# Substitutions in a minibinder against the thioesterase YigI

The target is the medium/long-chain acyl-CoA thioesterase YigI.

Target sequence: MPDHIHPDTIARMTAAFARQGIMQTLGVTIAEVTAGRVTLTLPFRTDLTQHHGFLHAGVVTTVMDSAAGFAAFTLMDDAAEVLTAEFKASFLNPARGDHFRMVGEVVKSGRTLSFAEARAYAVTGDGEVLIATLTATMMAVRNPALRQGA

Starting binder sequence: SLEEKLFNEFVEYAKEKLKDFPGVEPYQFEDEDGRLHFFLMYEGKMFIFALSQQMAKDLEEAKKRLEEFLKSIQ

Modelled complex:
């Protein structure tokens, strides 16, 4: 059952999410979590836009990266923290909507490297539009300094 | 603190609303940094409405988000 996840893993993930200051700055919240899959959302805000009034591509990328990273985090052992090694983002449609959903999913997990993807959607009352995709390599790090660095 | 008071007020509100939704399981905890968190589990999935004390600062918005979730699963 791909959507079942232990509450202890949820607790570790939400604590890690709370330490990520940029999520607080952007107003990002966690919508859903299952094993290997994380959905993040944020509302449209004019102070996050680029010069044509769309959500800035950097914001979209930041949230997709986080969704992918947290998706990988849900499959890692208790000693691991997640870092992004690389990603590539592709922007398909203007980021125009009332709010945005970024869905991160693990494609392949390993002890050290995990390969993840993310998709970003602009949401309105009429439905949602895929605005961007991301592929990423995530690294599990088991360094005591990183585990203590809240 | 005011943030802690508002968080606790939200949690009490949520518990009252959840009496009508027995399939929804609430959880709360304090993390290593002293932040208070609240999340819900429904059908083996996690749904988060008051992630931390800072989210509960806007008590009315937190209540609205909870109501929207509960409406979506009825």
């Amino acid at each position: 059952m791909p959507d079942h996840i232990h509450p202890d893993t949820i607790a570790r993930m939400t604590a890690a999410f709370a330490r990520q200051g940029i999520m607080q700055t952007l107003g990002v919240t966690i919508a859903e979590v299952t094993a290997g899959r994380v959905t993040l959302t944020l509302p449209f805000r004019t102070d996050l836009t680029q010069h044509h009034g769309f959500l800035h591509a950097g914001v979209v990328t930041t949230v997709m990266d986080s969704a992918a990273g947290f998706a990988a985090f849900t499959l890692m052992d208790d000693a691991a923290e997640v870092l992004t090694a690389e990603f590539k983002a592709s922007f398909l449609n203007p980021a125009r909507g009332d709010h945005f959903r970024m869905v991160g999913e693990v494609v392949k997990s390993g002890r050290t490297l995990s390969f993840a993807e993310a998709r970003a959607y602009a949401v309105t009352g009429d439905g949602e539009v895929l605005i961007a995709t991301l592929t990423a390599t995530m690294m599990a790090v088991r360094n005591p300094a990183l585990r203590q660095g809240a | 603190s005011l943030e802690e008071k508002l968080f606790n007020e939200f949690v009490e509100y949520a518990k009252e609303k959840l009496k009508d939704f027995p399939g929804v399981e609430p959880y709360q905890f304090e993390d290593e940094d002293g932040r208070l968190h609240f999340f819900l589990m429904y059908e083996g999935k996690m749904f988060i409405f008051a992630l931390s004390q800072q989210m509960a600062k806007d008590l009315e918005e937190a209540k609205k988000r909870l109501e929207e979730f509960l409406k979506s699963i009825q």

All structures and binding effects described here come from computation, not from measurement.

## The binder's sheet and the target's helix

The first trial is L51Y, in the binder's third strand, and predicted binding moves sharply upward. L51 has no lasting contact with the target, whereas the tyrosine rests against A18 in a target helix. The binder also shifts position and picks up hydrogen bonds elsewhere: from its H37 to target T14, from its E43 backbone to target H4, and between the backbones of its G44 and target I5.

A tyrosine ring offers a broad surface to an alanine methyl group, but the gain may owe as much to the new placement as to that contact. The L51Y design becomes the template, meaning the best design so far and the one on which further substitutions are made.

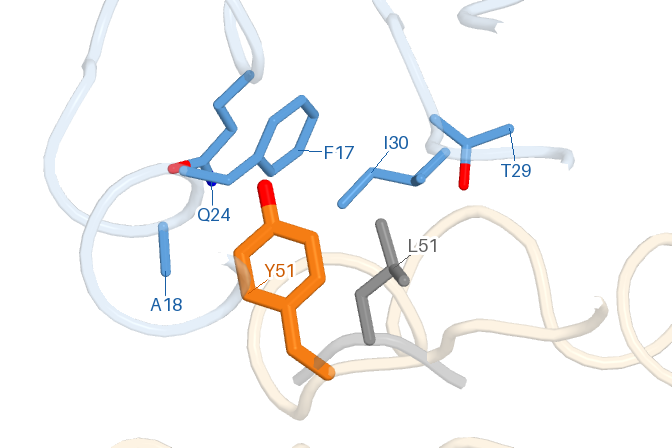
Binder L51Y with target F17, A18, Q24, T29 and I30, showing the old side chain in gray, the new one in orange and target residues in blue. Each close-up shows one of several predicted models, with close polar atoms joined by dashes; the description keeps to bonds found in a majority of the models.

In the D31E variant, predicted recognition of the target is far poorer than in the template. Binder D31, in the first strand, only grazes target A15 and A18, and with glutamate there the binder can no longer be placed reliably. The charge is unchanged, so one possibility is that the extra methylene finds too little room beside the helix. The template keeps D31.

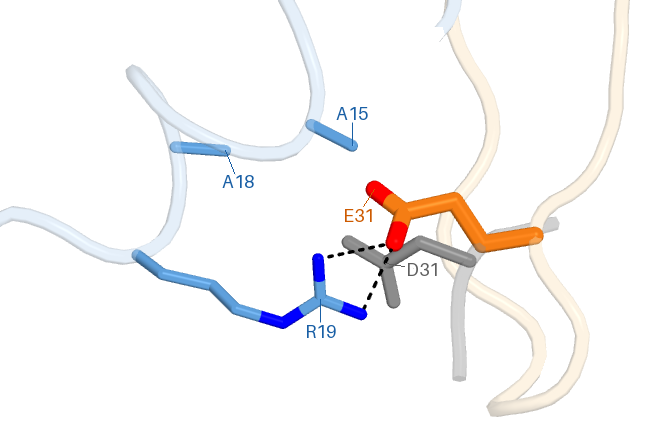
Binder D31E with target A15, A18 and R19.

For E32D together with F39L, the model expects binding to fall steeply. Binder E32 lies in a loop and has no regular partner on the target, while F39, in the second strand, lies against target P7, I10 and A11. The variant yields no dependable bound structure. Losing an aromatic ring from that nonpolar patch seems the likelier cause, although this trial cannot separate the two substitutions. Neither is kept.

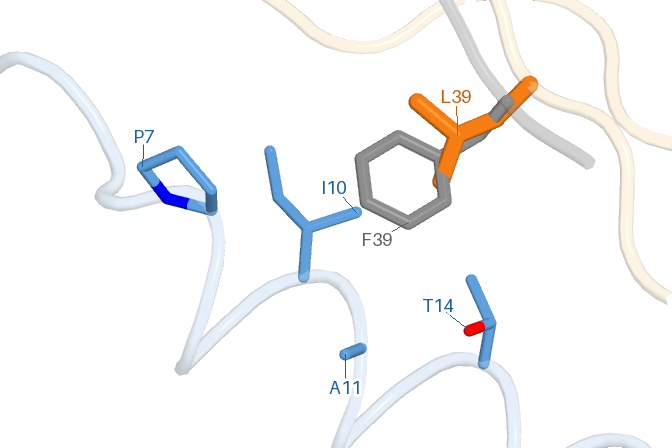
Binder F39L with target P7, I10, A11 and T14.

## The third strand and the helices that follow it

With F47K and Y51V combined, affinity is estimated to be close to that of the template. Binder F47 leans on target E32, and lysine preserves that contact while adding a salt bridge. Valine at 51 hardly reaches target A18, which the tyrosine covers. Meanwhile, binder Q53 gains a hydrogen bond to the backbone of target A18 and a contact with target Q24. Binder M41 loses touch with target P7, and binder E43 loses its hydrogen bond to target H4.

These gains and losses may cancel. At least in this combination, position 51 can do without an aromatic ring. The template stays as it is.

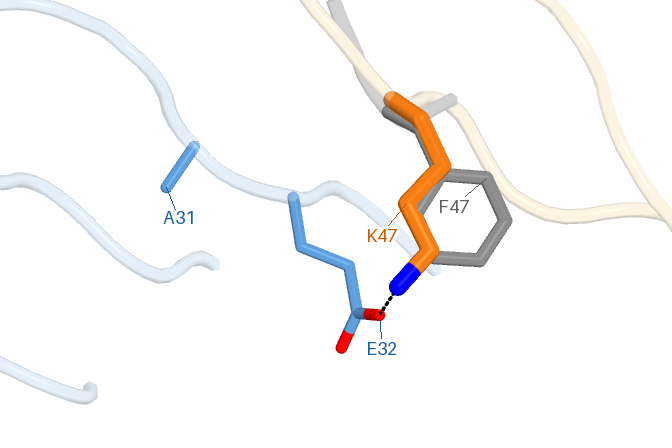
Binder F47K with target A31 and E32.

It would seem that I48F with E68K leaves predicted affinity higher. Binder residue 48, in the third strand, only brushes target A31, whether it is isoleucine or phenylalanine. Residue 68, in the binder's third helix, makes no persistent target contact with either charge. The contacts do not explain the improvement, and neither substitution can be credited alone. Both enter the template.

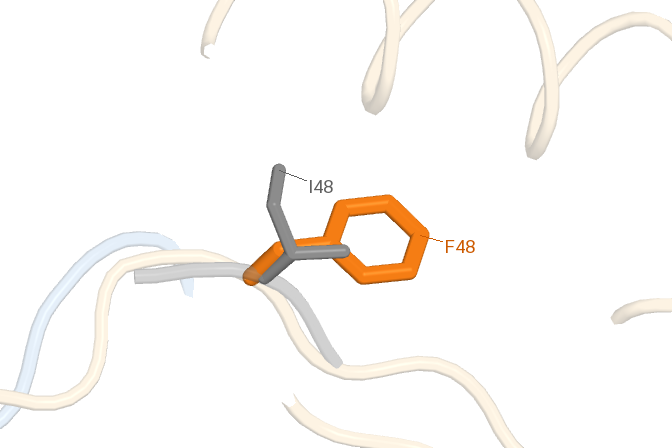
Binder I48F, with no target residue near enough to be drawn.

The next trial, M55V, makes essentially no difference to predicted complex formation. Position 55 is in the binder's second helix, where neither the template's methionine nor the valine engages the target consistently. A salt bridge appears elsewhere, between binder D33 and target R19, without any evident benefit. M55 stays.

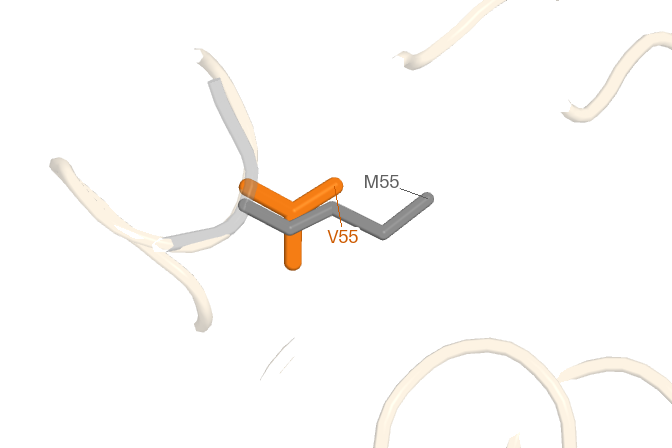
Binder M55V, with no target residue close enough to show.

For F49H, in the third strand, the direction of predicted binding is upward. Binder F49 sits against target T14, F17 and I30. Histidine keeps T14 and I30 but gives up F17, and the hydrogen bond from binder H37 to target T14 also disappears.

Lost contacts are no obvious explanation for a gain. Perhaps a smaller, more polar ring better suits a site that includes a threonine hydroxyl, although no new hydrogen bond is seen. H49 joins the template.

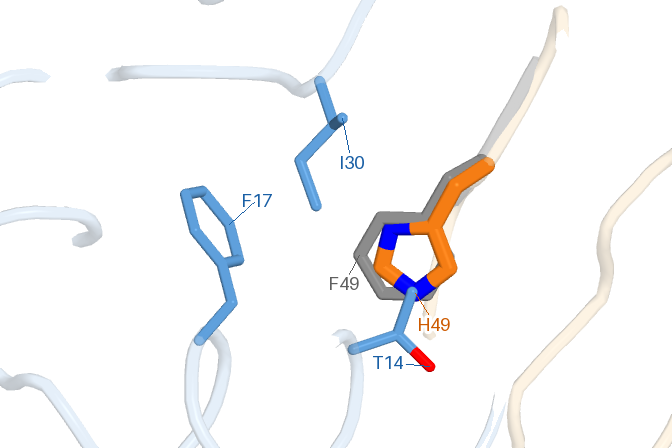
Binder F49H with target T14, F17 and I30.

## Along the target's strand and neighboring helix

In the variant carrying M46G and H49F, modelled recognition is much poorer than in the template. Binder M46, in the third strand, nestles among target I10, I30, E32 and V33, and its backbone hydrogen bonds to that of V33. Glycine retains only the backbone bond. The restored F49 touches target I10 and V33 as well as T14 and I30. Binder K45 trades its salt bridge with target D3 for one with target E32, while binder E43 and R65 lose their links to target H4 and T29, respectively.

Undoing F49H probably accounts for part of the loss. The rest plausibly comes from stripping the methionine out of a largely hydrophobic site, and glycine also tends to destabilize strands. The template is unchanged.

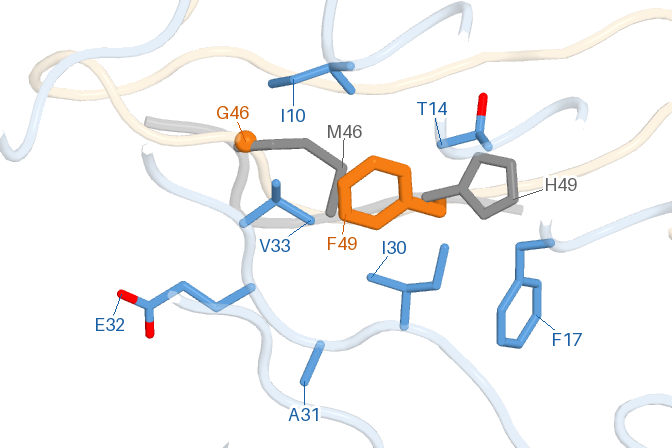
Binder M46G and H49F with target I10, T14, F17, I30, A31, E32 and V33.

For H49F paired with Y51N, the model expects a large fall in binding. Phenylalanine at 49 adds target F17 to the T14 and I30 contacts that histidine makes. In this template, binder Y51 covers both F17 and A18 of the target, whereas asparagine just skims A18. Binder H37 comes away from target T14, and binder Q54 gains a hydrogen bond to target T29.

Again the reversal at 49 probably contributes. A short polar amide may also suit the nonpolar patch opposite 51 less well than tyrosine, or the valine tolerated earlier. Neither substitution is carried forward.

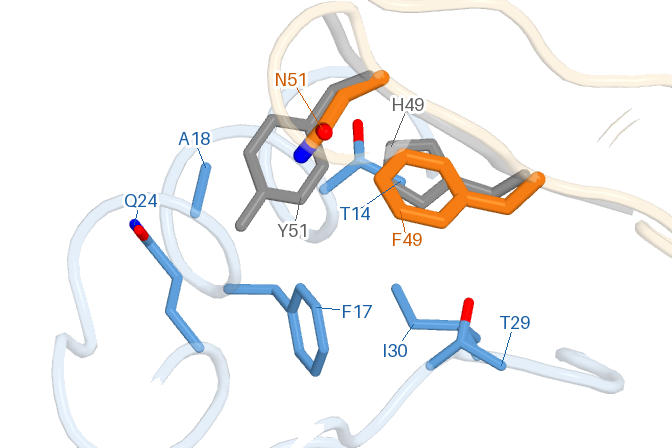
Binder H49F and Y51N with target T14, F17, A18, Q24, T29 and I30.

The F47M variant's affinity is estimated to be near the template's. Methionine lies along target E32 just as phenylalanine does, which suggests that this contact does not depend on a ring. The salt bridge between binder K45 and target D3 is lost at no apparent cost. The template retains F47.

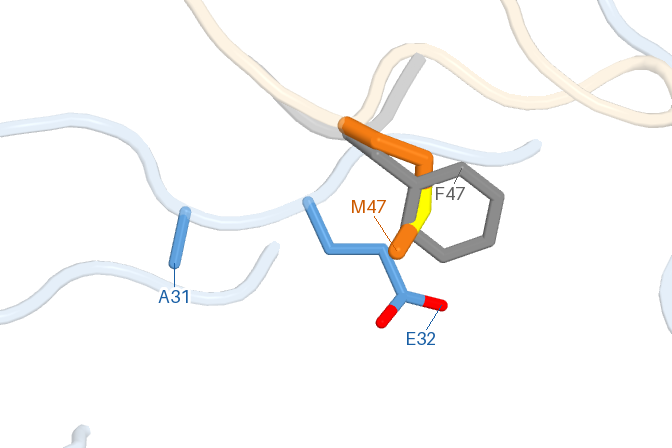
Binder F47M with target A31 and E32.

Y42H and F47K together appear to leave computed affinity about where it is. Binder position 42, in the second strand, has no stable contact with the target as either tyrosine or histidine. Lysine at 47 again keeps the contact with target E32 and forms a salt bridge to it. Charged groups give up favorable interactions with water when they pair, which could explain why the bridge earns so little. Neither substitution is adopted.

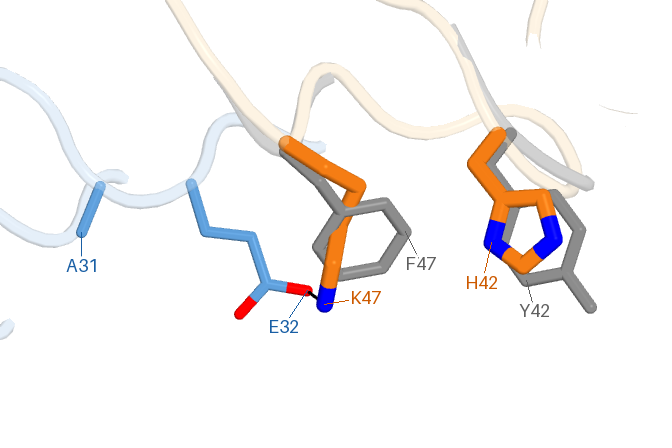
Binder F47K and Y42H with target A31 and E32.

F47R has no appreciable consequence for modelled complex formation. Arginine takes over the phenylalanine's contact with target E32 and pairs with its carboxylate, while binder K45 loses its salt bridge to target D3. A guanidinium group thus seems no more useful here than lysine's amine, and F47 remains.

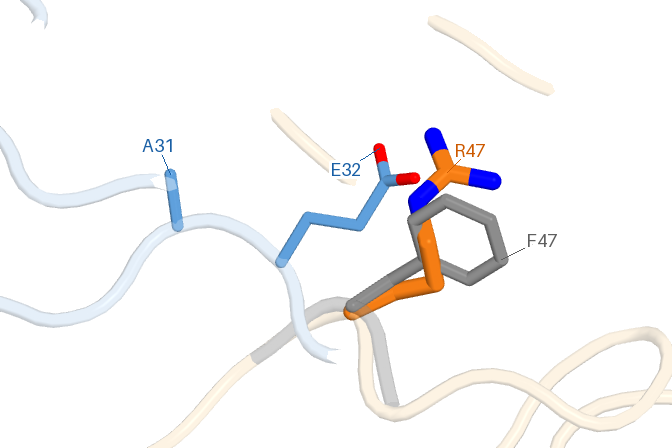
Binder F47R with target A31 and E32.

Combining M46G with Y51N sends predicted binding sharply downward. Glycine again holds the backbone hydrogen bond to target V33 but forfeits the methionine's packing against target I10, I30, E32 and V33. Asparagine replaces the tyrosine's cover of target F17 and A18 with a glancing contact at A18. Binder H37 leaves target T14, although binder E32 gains a salt bridge to target R19 and binder M41 reaches target P7.

H49 is present this time, so the pair is damaging even without the reversal at 49. Lost nonpolar packing is a reasonable explanation, but each substitution's share is unknown. The template keeps M46 and Y51.

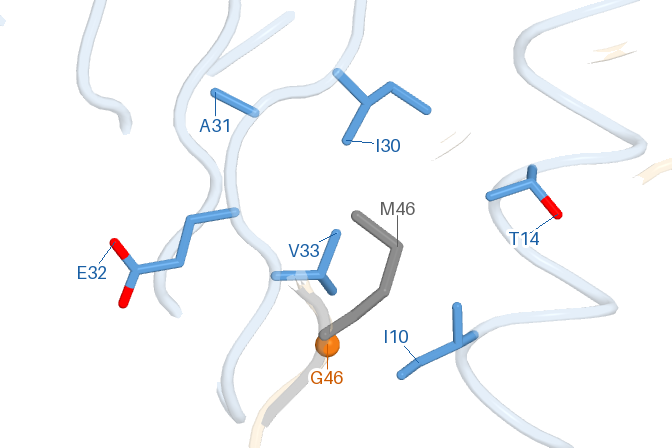
Binder M46G with target I10, T14, I30, A31, E32 and V33.

## The binder's first helix and the margins of the interface

In the L2E variant, predicted recognition is about equal to that of the template. Position 2 belongs to the binder's first helix, and neither leucine nor glutamate makes a sustained contact with the target. That probably explains why so large a change in chemistry matters so little. L2 is retained.

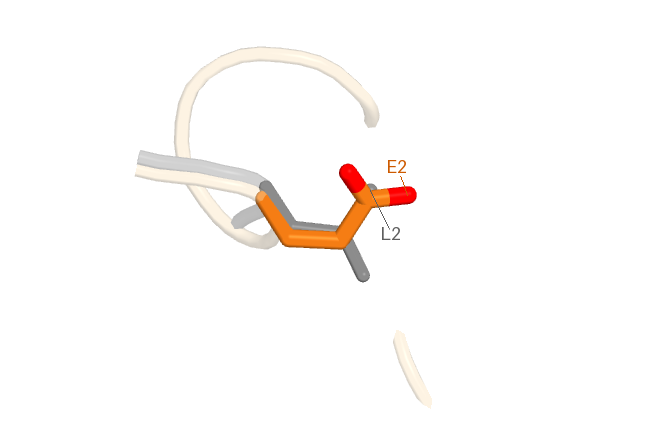
Binder L2E, with no target residue within drawing distance.

For D31Y, the model expects binding to drop a long way. Aspartate makes only marginal contact with target A15 and A18, yet the tyrosine variant has no trustworthy bound arrangement. Both replacements tried here are larger than aspartate, one charged and one neutral, so crowding against the target helix would fit both results. A role for aspartate in shaping the binder's adjacent loop is also possible. D31 stays in the template.

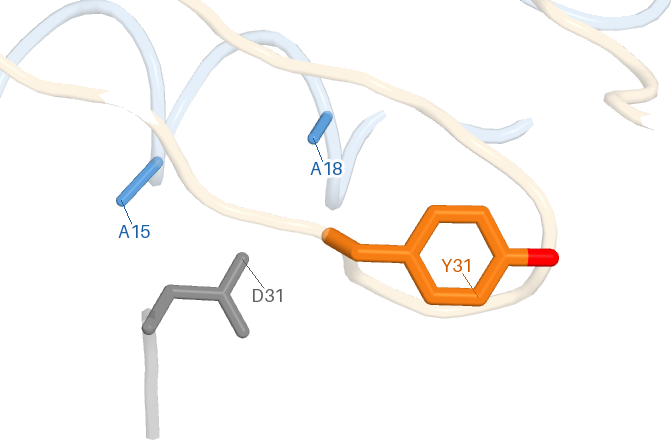
Binder D31Y, laid onto the earlier design's pose, with target A15 and A18.

With F47K alone, affinity is estimated to be much the same as the template's. Lysine maintains the phenylalanine's contact with target E32 and adds the salt bridge. Here no second substitution could be masking a benefit, which supports the view that the bridge offers no net advantage over the ring. The substitution is not kept.

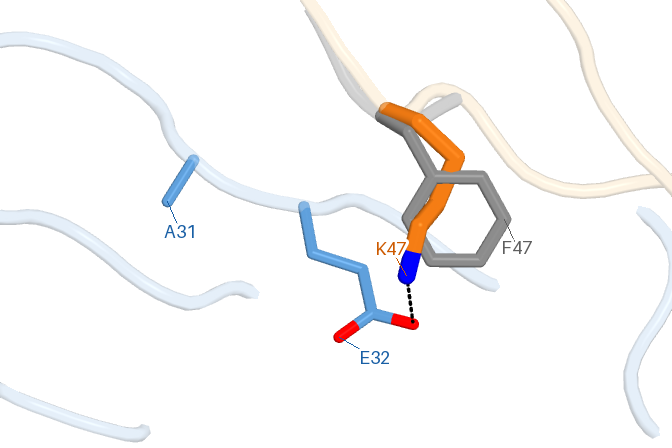
Binder F47K with target A31 and E32.

## What the YigI surface wants from a binder

The best design overall carries I48F, F49H, L51Y and E68K. It is predicted to bind far better than the starting design, and its interface is modelled with confidence.

Final binder sequence: SLEEKLFNEFVEYAKEKLKDFPGVEPYQFEDEDGRLHFFLMYEGKMFFHAYSQQMAKDLEEAKKRLEKFLKSIQ

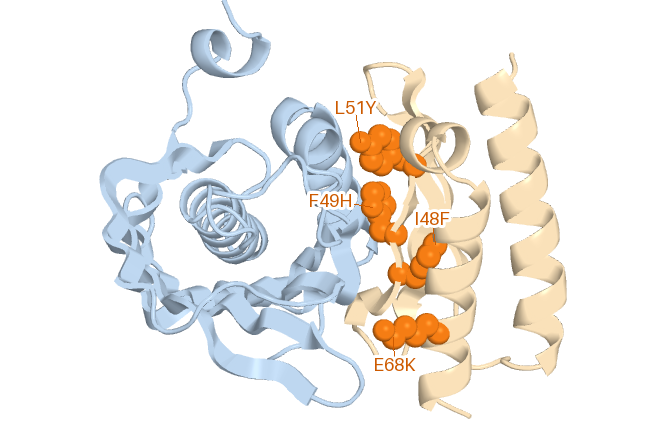
The whole final complex, with the target in pale blue, the binder in pale orange and the side chains that differ from the start as orange spheres.

The predictions favor a binder sheet that covers the target's nonpolar helix and strand surfaces with substantial side chains. That means an aromatic F39 over target P7, I10 and A11, a long hydrophobic M46 among target I10, I30 and V33, and Y51 over target F17 and A18. The evidence for F39 and M46 comes only from paired substitutions. At 51, tyrosine does far better than leucine, though valine is tolerated alongside F47K. At 49, facing target T14 and I30, histidine is preferred to phenylalanine, so more hydrophobic is not always better.

Backbone hydrogen bonds from binder E43, G44 and M46 to target H4, I5 and V33 accompany this packing. I48F and E68K are favored as a pair, for reasons the contacts leave open.

The predictions argue against enlarging binder D31, however minor its contacts look, and against combinations that shrink F39, remove the M46 side chain or put asparagine at 51. They are indifferent to the substitutions tried at binder positions 2, 42 and 55. Position 47 accepts phenylalanine, methionine, lysine or arginine about equally, so preserving the fit of the sheet is expected to matter more than adding a salt bridge to target E32.